The target is a response regulatory domain-containing protein from Planctomycetota.

Target sequence: MSESLDSSYSATIPDCPDPVEQATILAIDDDPDISRTIELRFRQYNVEVLQAFHGMHGFALAAEKNPDVIITDLRMPQGEGDYVVECLKRNSQTSHIPIIVLTGRRDDHLRRRLRNLGIDEYLTKPVAFDDLREAVGRYVDLREKANDD

Starting minibinder sequence: SEEEQEERDFERFFSELMGLFADYQRRKAETGSPARHEELFEEFLRSFKRLFARFQREKAARRAQ

All structures and binding effects here are model predictions, so experiments might show something different.

Swapping in Q25M+K28Q is predicted to weaken binding relative to the starting design, the initial parent sequence. Both substitutions lie in binder helix 1, where one replaces an amide with a hydrophobic side chain and the other removes a positive charge. Neither design can be placed reliably on the target, so contacts cannot explain the loss. The pair is dropped.

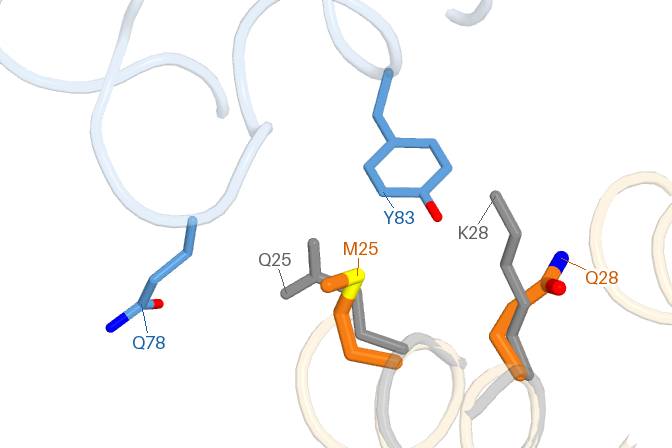
Q25M+K28Q with target Q78 and Y83, the old binder overlaid on the new pose, with old side chains in gray, new ones in orange and target residues in blue. Each close-up shows one of several predicted models, with close polar atoms joined by dashes; the discussion ignores those that don't recur across predictions.

Against the parent sequence, F14N+K28I is predicted to give a poorer binder. Helix 1 trades an aromatic ring for a small amide and a lysine for a branched hydrophobic residue. The binding mode remains uncertain, and the effects of the two substitutions cannot be separated. Neither is kept.

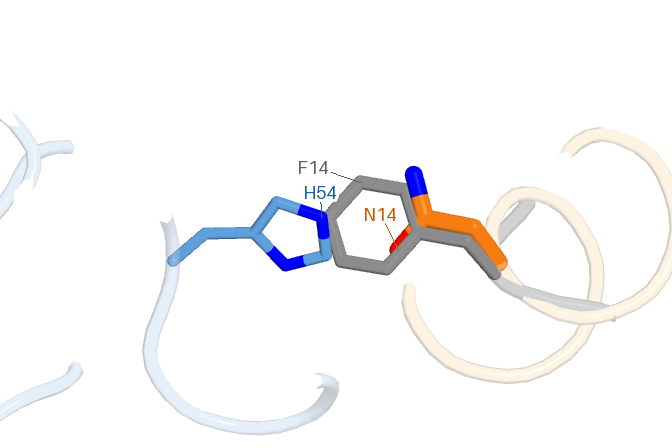
F14N with target H54, the old binder overlaid on the new pose.

The complex bearing F14Q is expected to be looser than that of the parent sequence. This mutant changes the helix 1 phenylalanine alone, suggesting that a polar amide is a poor replacement for a hydrophobic group here. There is still no dependable pose from which to read contacts, and F14 stays.

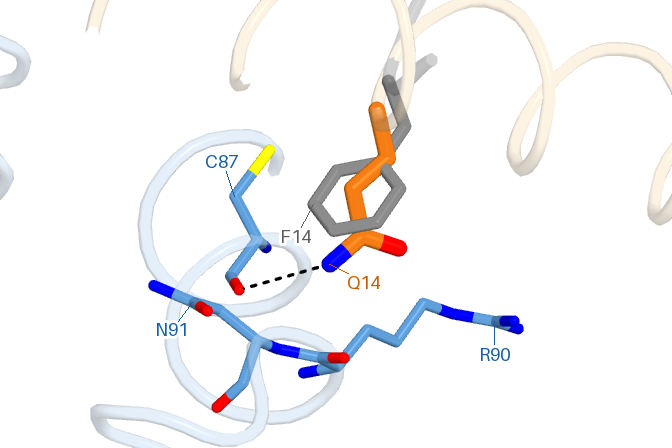
F14Q with target C87, R90 and N91.

The predicted outcome of Q56M for engagement of the target is a large improvement. Whereas the parent sequence has no well-defined placement, the mutant does, with its new helix 2 methionine resting against target Y83. A flexible, nonpolar side chain plausibly suits the tyrosine ring better than an amide does. Q56M enters the parent sequence.

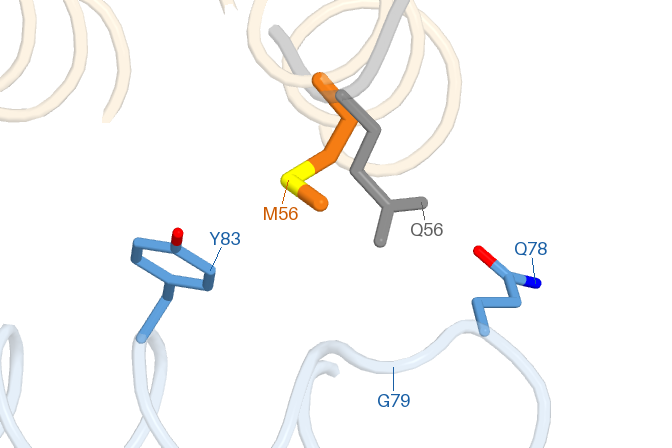
Q56M with target Q78, G79 and Y83.

Swapping in F48L+R63A is predicted to make a much stronger binder. In helix 2, F48 lies against target M56 and F59, while the smaller L48 keeps only target M56; binder position 63 makes no lasting contact before or after. Elsewhere, binder F13 gains target C87, binder Y24 gains target E64, and binder F41 moves from target H57 to L61. Binder L17 and L45 lose target C87 and M56, respectively. The leucine may let the helices settle into a better fit, although neither substitution is tested alone. Both are carried forward.

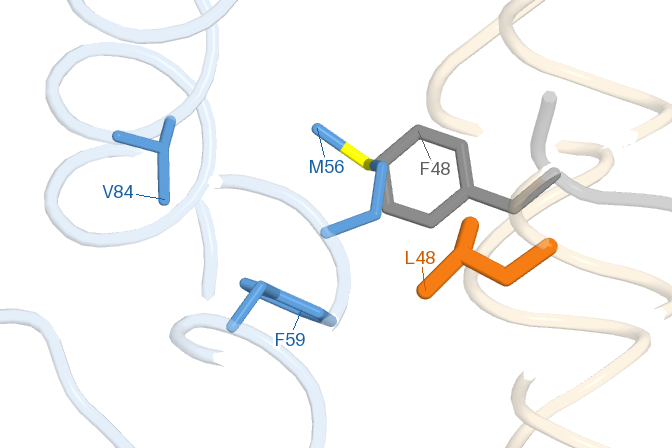
F48L with target M56, F59 and V84.

Against the parent sequence, A35L is predicted to leave binding essentially unchanged. Neither alanine nor leucine at this helix 2 position engages the target consistently, so the added hydrophobic surface probably has nothing to cover. Binder F13 loses its contact with target C87 at no evident cost, and A35 is retained.

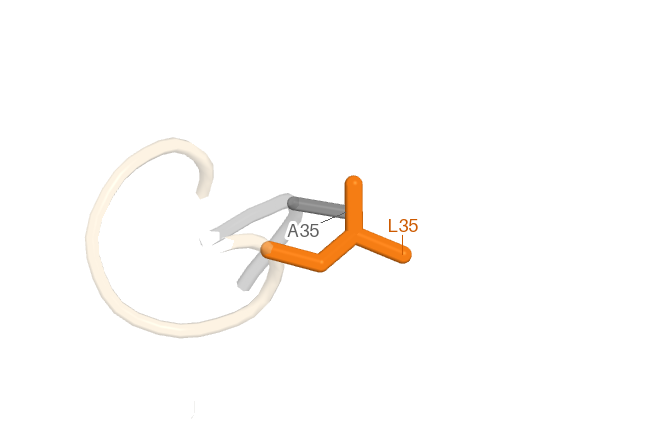
A35L, with no target residue near enough to be drawn.

The complex bearing L45Q is expected to be about as tight as that of the parent sequence. Glutamine lies against target H57 just as the helix 2 leucine does, and binder L48 picks up target A60. Contact with this histidine apparently does not require a fully nonpolar partner. The substitution is not adopted.

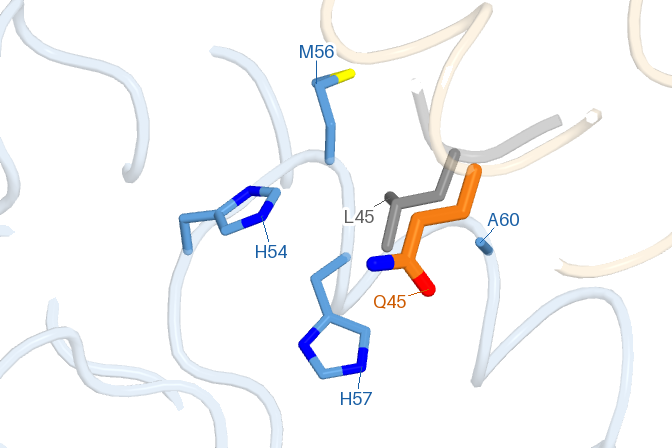
L45Q with target H54, M56, H57 and A60.

The computed outcome of F52E for engagement of the target is a large loss. In helix 2, the F52 ring fits against target M56, E80 and Y83. Glutamate keeps target M56 and forms a hydrogen bond to Y83, but gives up the packing against E80 and Y83. Binder F13 also shifts from target C87 to Y83, while binder L17 reaches C87. Loss of the broad ring is a likely cause, perhaps compounded by a negative charge near target E80. F52 stays.

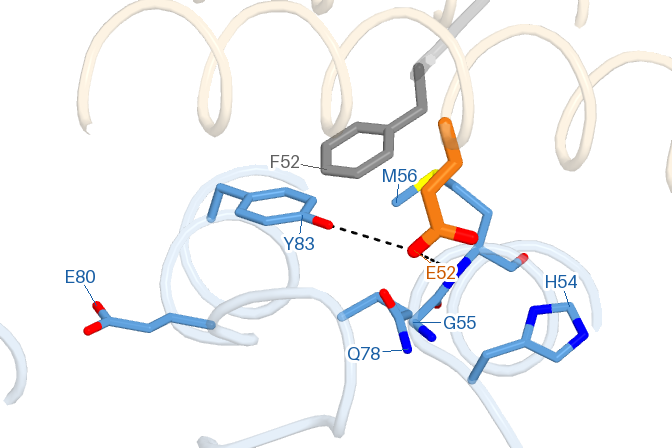
F52E with target M56, Q78, E80 and Y83.

Swapping in F52H is predicted to make a much weaker binder. Histidine still meets target M56 and E80 but no longer lies against Y83. Binder K59 gains a hydrogen bond to that tyrosine, and binder F13 loses target C87. Together with F52E, this suggests that a smaller, more polar side chain cannot stand in for the phenyl ring, even without a negative charge. The mutant is discarded.

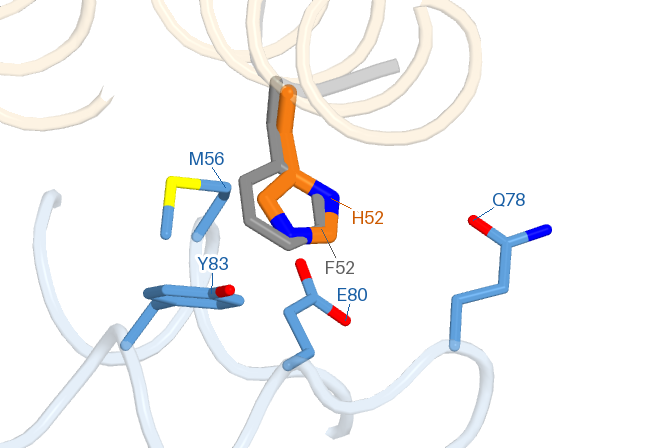
F52H with target M56, Q78, E80 and Y83.

Against the parent sequence, F21L is predicted to give a better binder. The helix 1 phenylalanine contacts only target A63, whereas leucine reaches both F59 and A63. Binder Q25 also gains a hydrogen bond to target Q93, and binder L48 gains target A60. The smaller, branched side chain appears to fit this hydrophobic patch more closely, which may help its neighbours settle. F21L joins the parent sequence.

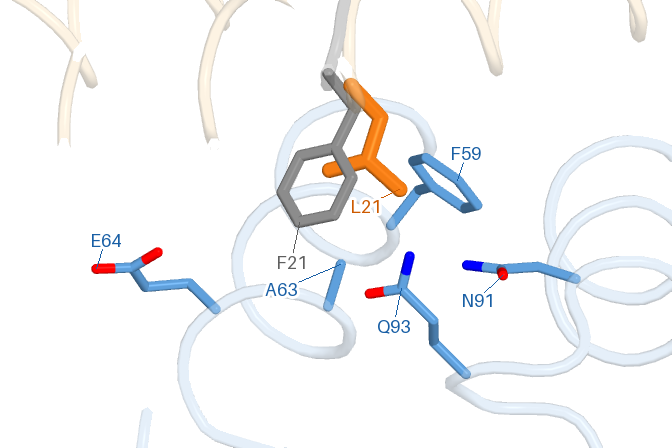
F21L with target F59, A63, E64, N91 and Q93.

The complex bearing F52Y is expected to be about as stable as that of the parent sequence. Tyrosine preserves the ring contacts with target M56, E80 and Y83 and adds hydrogen bonds to the backbone of target Q78 and E80. Binder M56, however, loses target Y83. That loss, or the cost of stripping water from the hydroxyl, may offset the new bonds. Phenylalanine is retained.

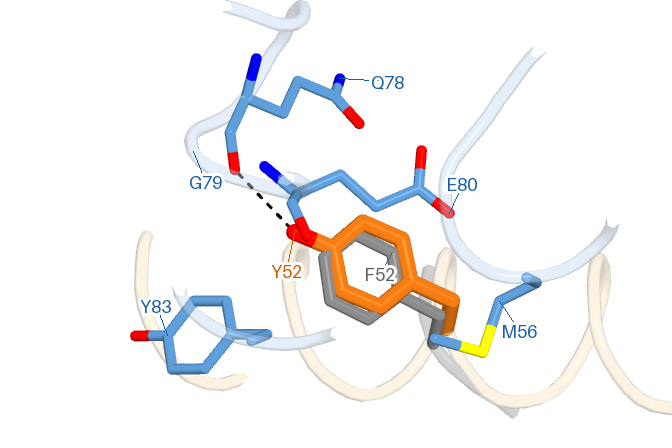
F52Y with target M56, Q78, G79, E80 and Y83.

The predicted outcome of Q25N for engagement of the target is little or no change. Shortening this helix 1 amide reduces its hydrogen bond with target Q93 to a glancing contact, and binder L21 loses target F59. The hydrogen bond thus seems to contribute little, as is common where water can compete. Q25 remains.

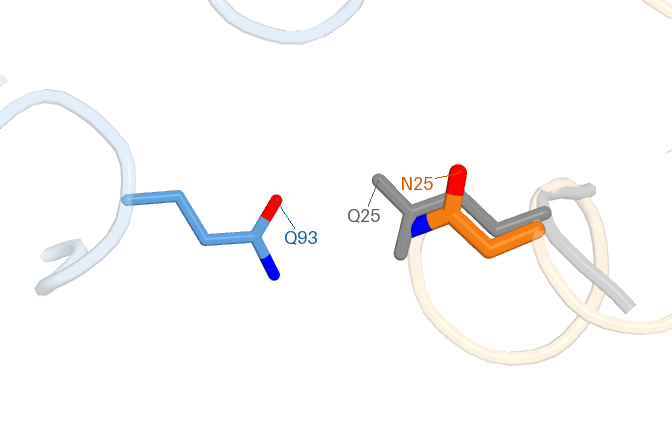
Q25N with target Q93.

Swapping in E11D+F55A is predicted to give a comparably good binder. In helix 1, aspartate maintains the salt bridge that glutamate makes with target R90. In helix 2, alanine gives up the contact of F55 with target Y83, while binder F13 gains Y83 and binder F52 gains target Q78. These contacts may compensate for the missing ring. The pair is not carried forward.

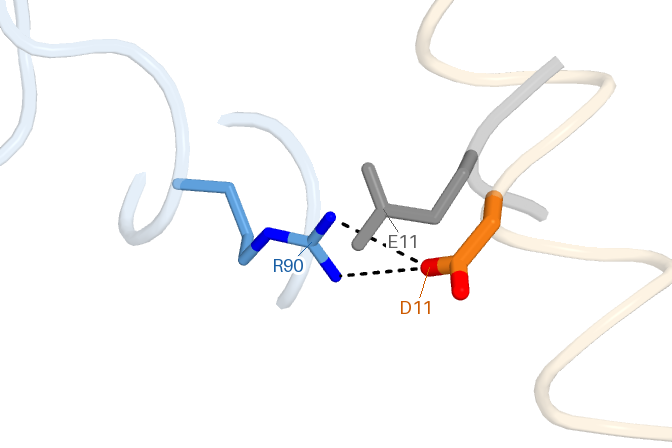
E11D with target R90.

Against the parent sequence, F52W is predicted to leave affinity about the same. The indole covers target M56, E80 and Y83 as the phenyl ring does. Binder K59 gains a hydrogen bond to target Y83, while binder F13 and M56 lose target C87 and Y83, respectively. The variants at this position are all consistent with a need for an aromatic side chain large enough to lie against target Y83. F52 is kept.

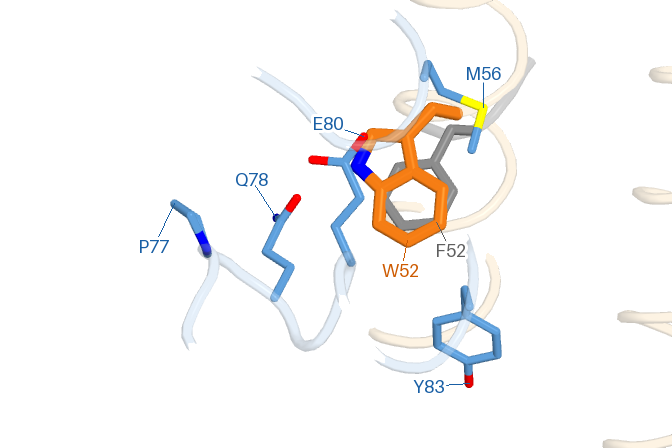
F52W with target M56, P77, Q78, E80 and Y83.

The complex bearing M18Y+F41M is expected to be looser than that of the parent sequence. In helix 1, M18 rests on target N91, whereas tyrosine only grazes N91, S92 and Q93. In helix 2, F41 spans target A60, L61 and E64, whereas methionine retains E64 alone. Reduced cover of the nonpolar A60 and L61 is a plausible cause, but either substitution could be responsible. Both are dropped.

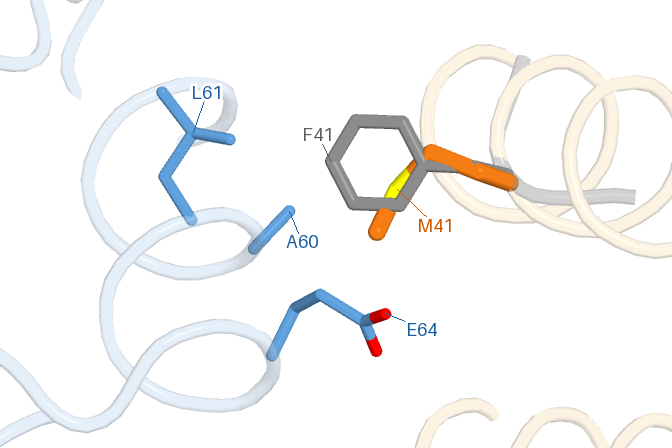
F41M with target A60, L61 and E64.

The computed effect of M18A on engagement of the target is negligible. Alanine gives up the methionine's contact with target N91 and makes no stable one in its place. That contact therefore seems dispensable, which points toward F41M in the preceding mutant, although a penalty from the bulky tyrosine is not excluded. M18 stays.

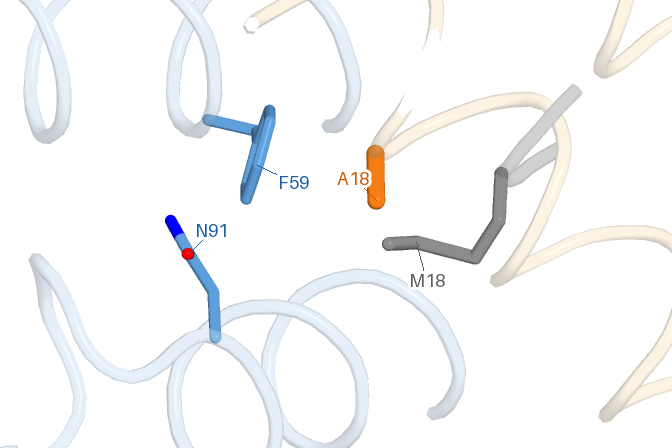
M18A with target F59 and N91.

Swapping in F14I is predicted to preserve binding at about the same level. The helix 1 phenylalanine touches target C87, R90 and N91, and isoleucine keeps C87 and R90. Binder F10 loses target C87 and R90, and binder L21 loses target F59. The contacts do not explain why these losses cost so little. The parent sequence is unchanged.

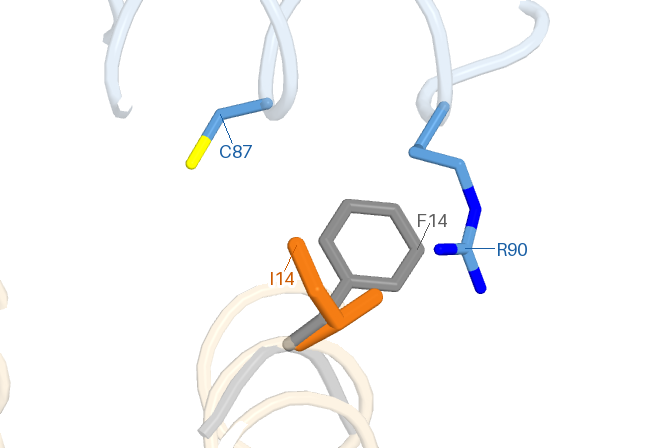
F14I with target C87 and R90, the old binder overlaid on the new pose.

Against the parent sequence, F14L is predicted to give a similar binder. Leucine also holds target C87 and R90 while losing N91, and binder F10 loses target R90. Position 14 appears to need hydrophobic bulk more than aromaticity, in keeping with the poorer result for glutamine, although that mutant comes from the starting design. F14 is retained.

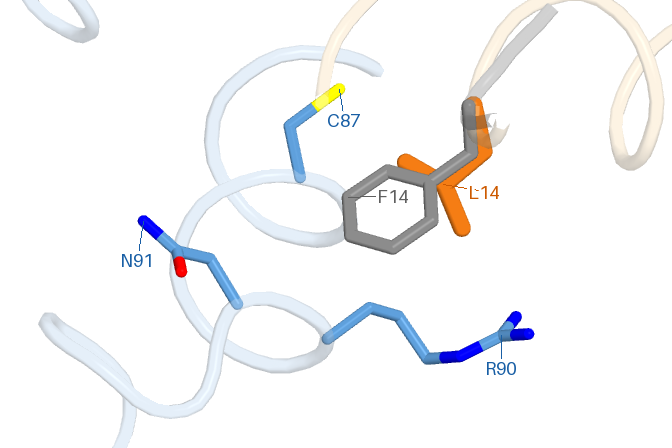
F14L with target C87, R90 and N91.

The complex bearing L45R is expected to differ little in tightness from that of the parent sequence. Arginine lies against target H57 as leucine and glutamine do, presumably through the nonpolar stem of its side chain. This helix 2 position seems tolerant of both polarity and positive charge, and L45 is kept.

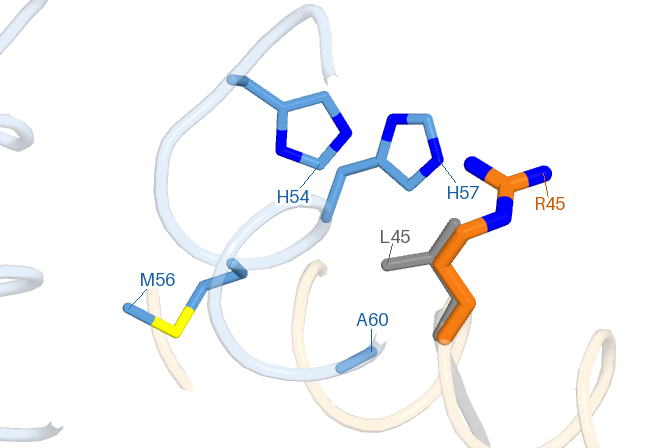
L45R with target H54, M56, H57 and A60.

The best design overall carries F21L+F48L+Q56M+R63A. It has a confidently modelled interface and is predicted to bind far better than the starting design.

Final sequence: SEEEQEERDFERFFSELMGLLADYQRRKAETGSPARHEELFEEFLRSLKRLFARFMREKAARAAQ

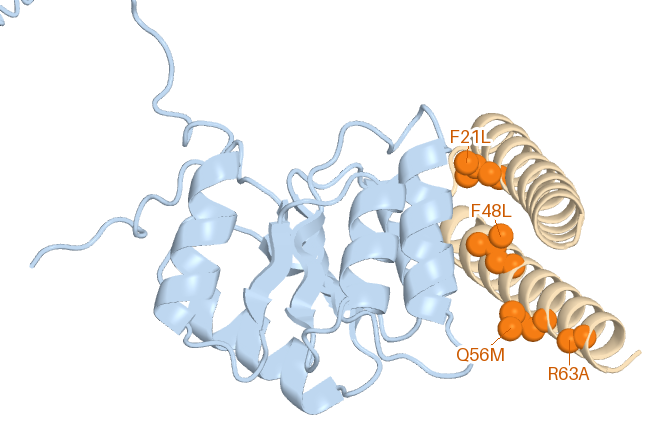
The whole final complex, with the target in pale blue, the binder in pale orange and the side chains that differ from the start as orange spheres.

The predictions favor a binder whose two helices present a largely hydrophobic face to the target helices spanning M56 to E64 and E80 to R90. The clearest requirement is a large aromatic residue at binder position 52, against target M56, E80 and Y83, where phenylalanine, tyrosine and tryptophan serve about equally. Nearby, methionine is strongly favored over glutamine at binder position 56, also against target Y83. Leucine is favored over phenylalanine at binder position 21, on target F59 and A63. The same may hold at position 48, on target M56 and A60, although that gain is shared with R63A.

Binder F10, F13, L17, F41 and F44 extend the modelled hydrophobic face, along with a bulky nonpolar residue at position 14 against target C87 and R90. Polar contacts flank it: an acidic residue at binder position 11 pairs with target R90, and binder Y24 and K28 meet target E64, although their individual contributions are not established. Binder positions 18, 25, 35 and 45 each accept at least one substitution with little predicted effect, as does position 55 alongside E11D.

The predictions argue most strongly against glutamate or histidine at binder position 52, and also against an amide at position 14 and the M18Y+F41M pair. On the whole, they favor well-fitted nonpolar packing over added bulk or extra hydrogen bonds.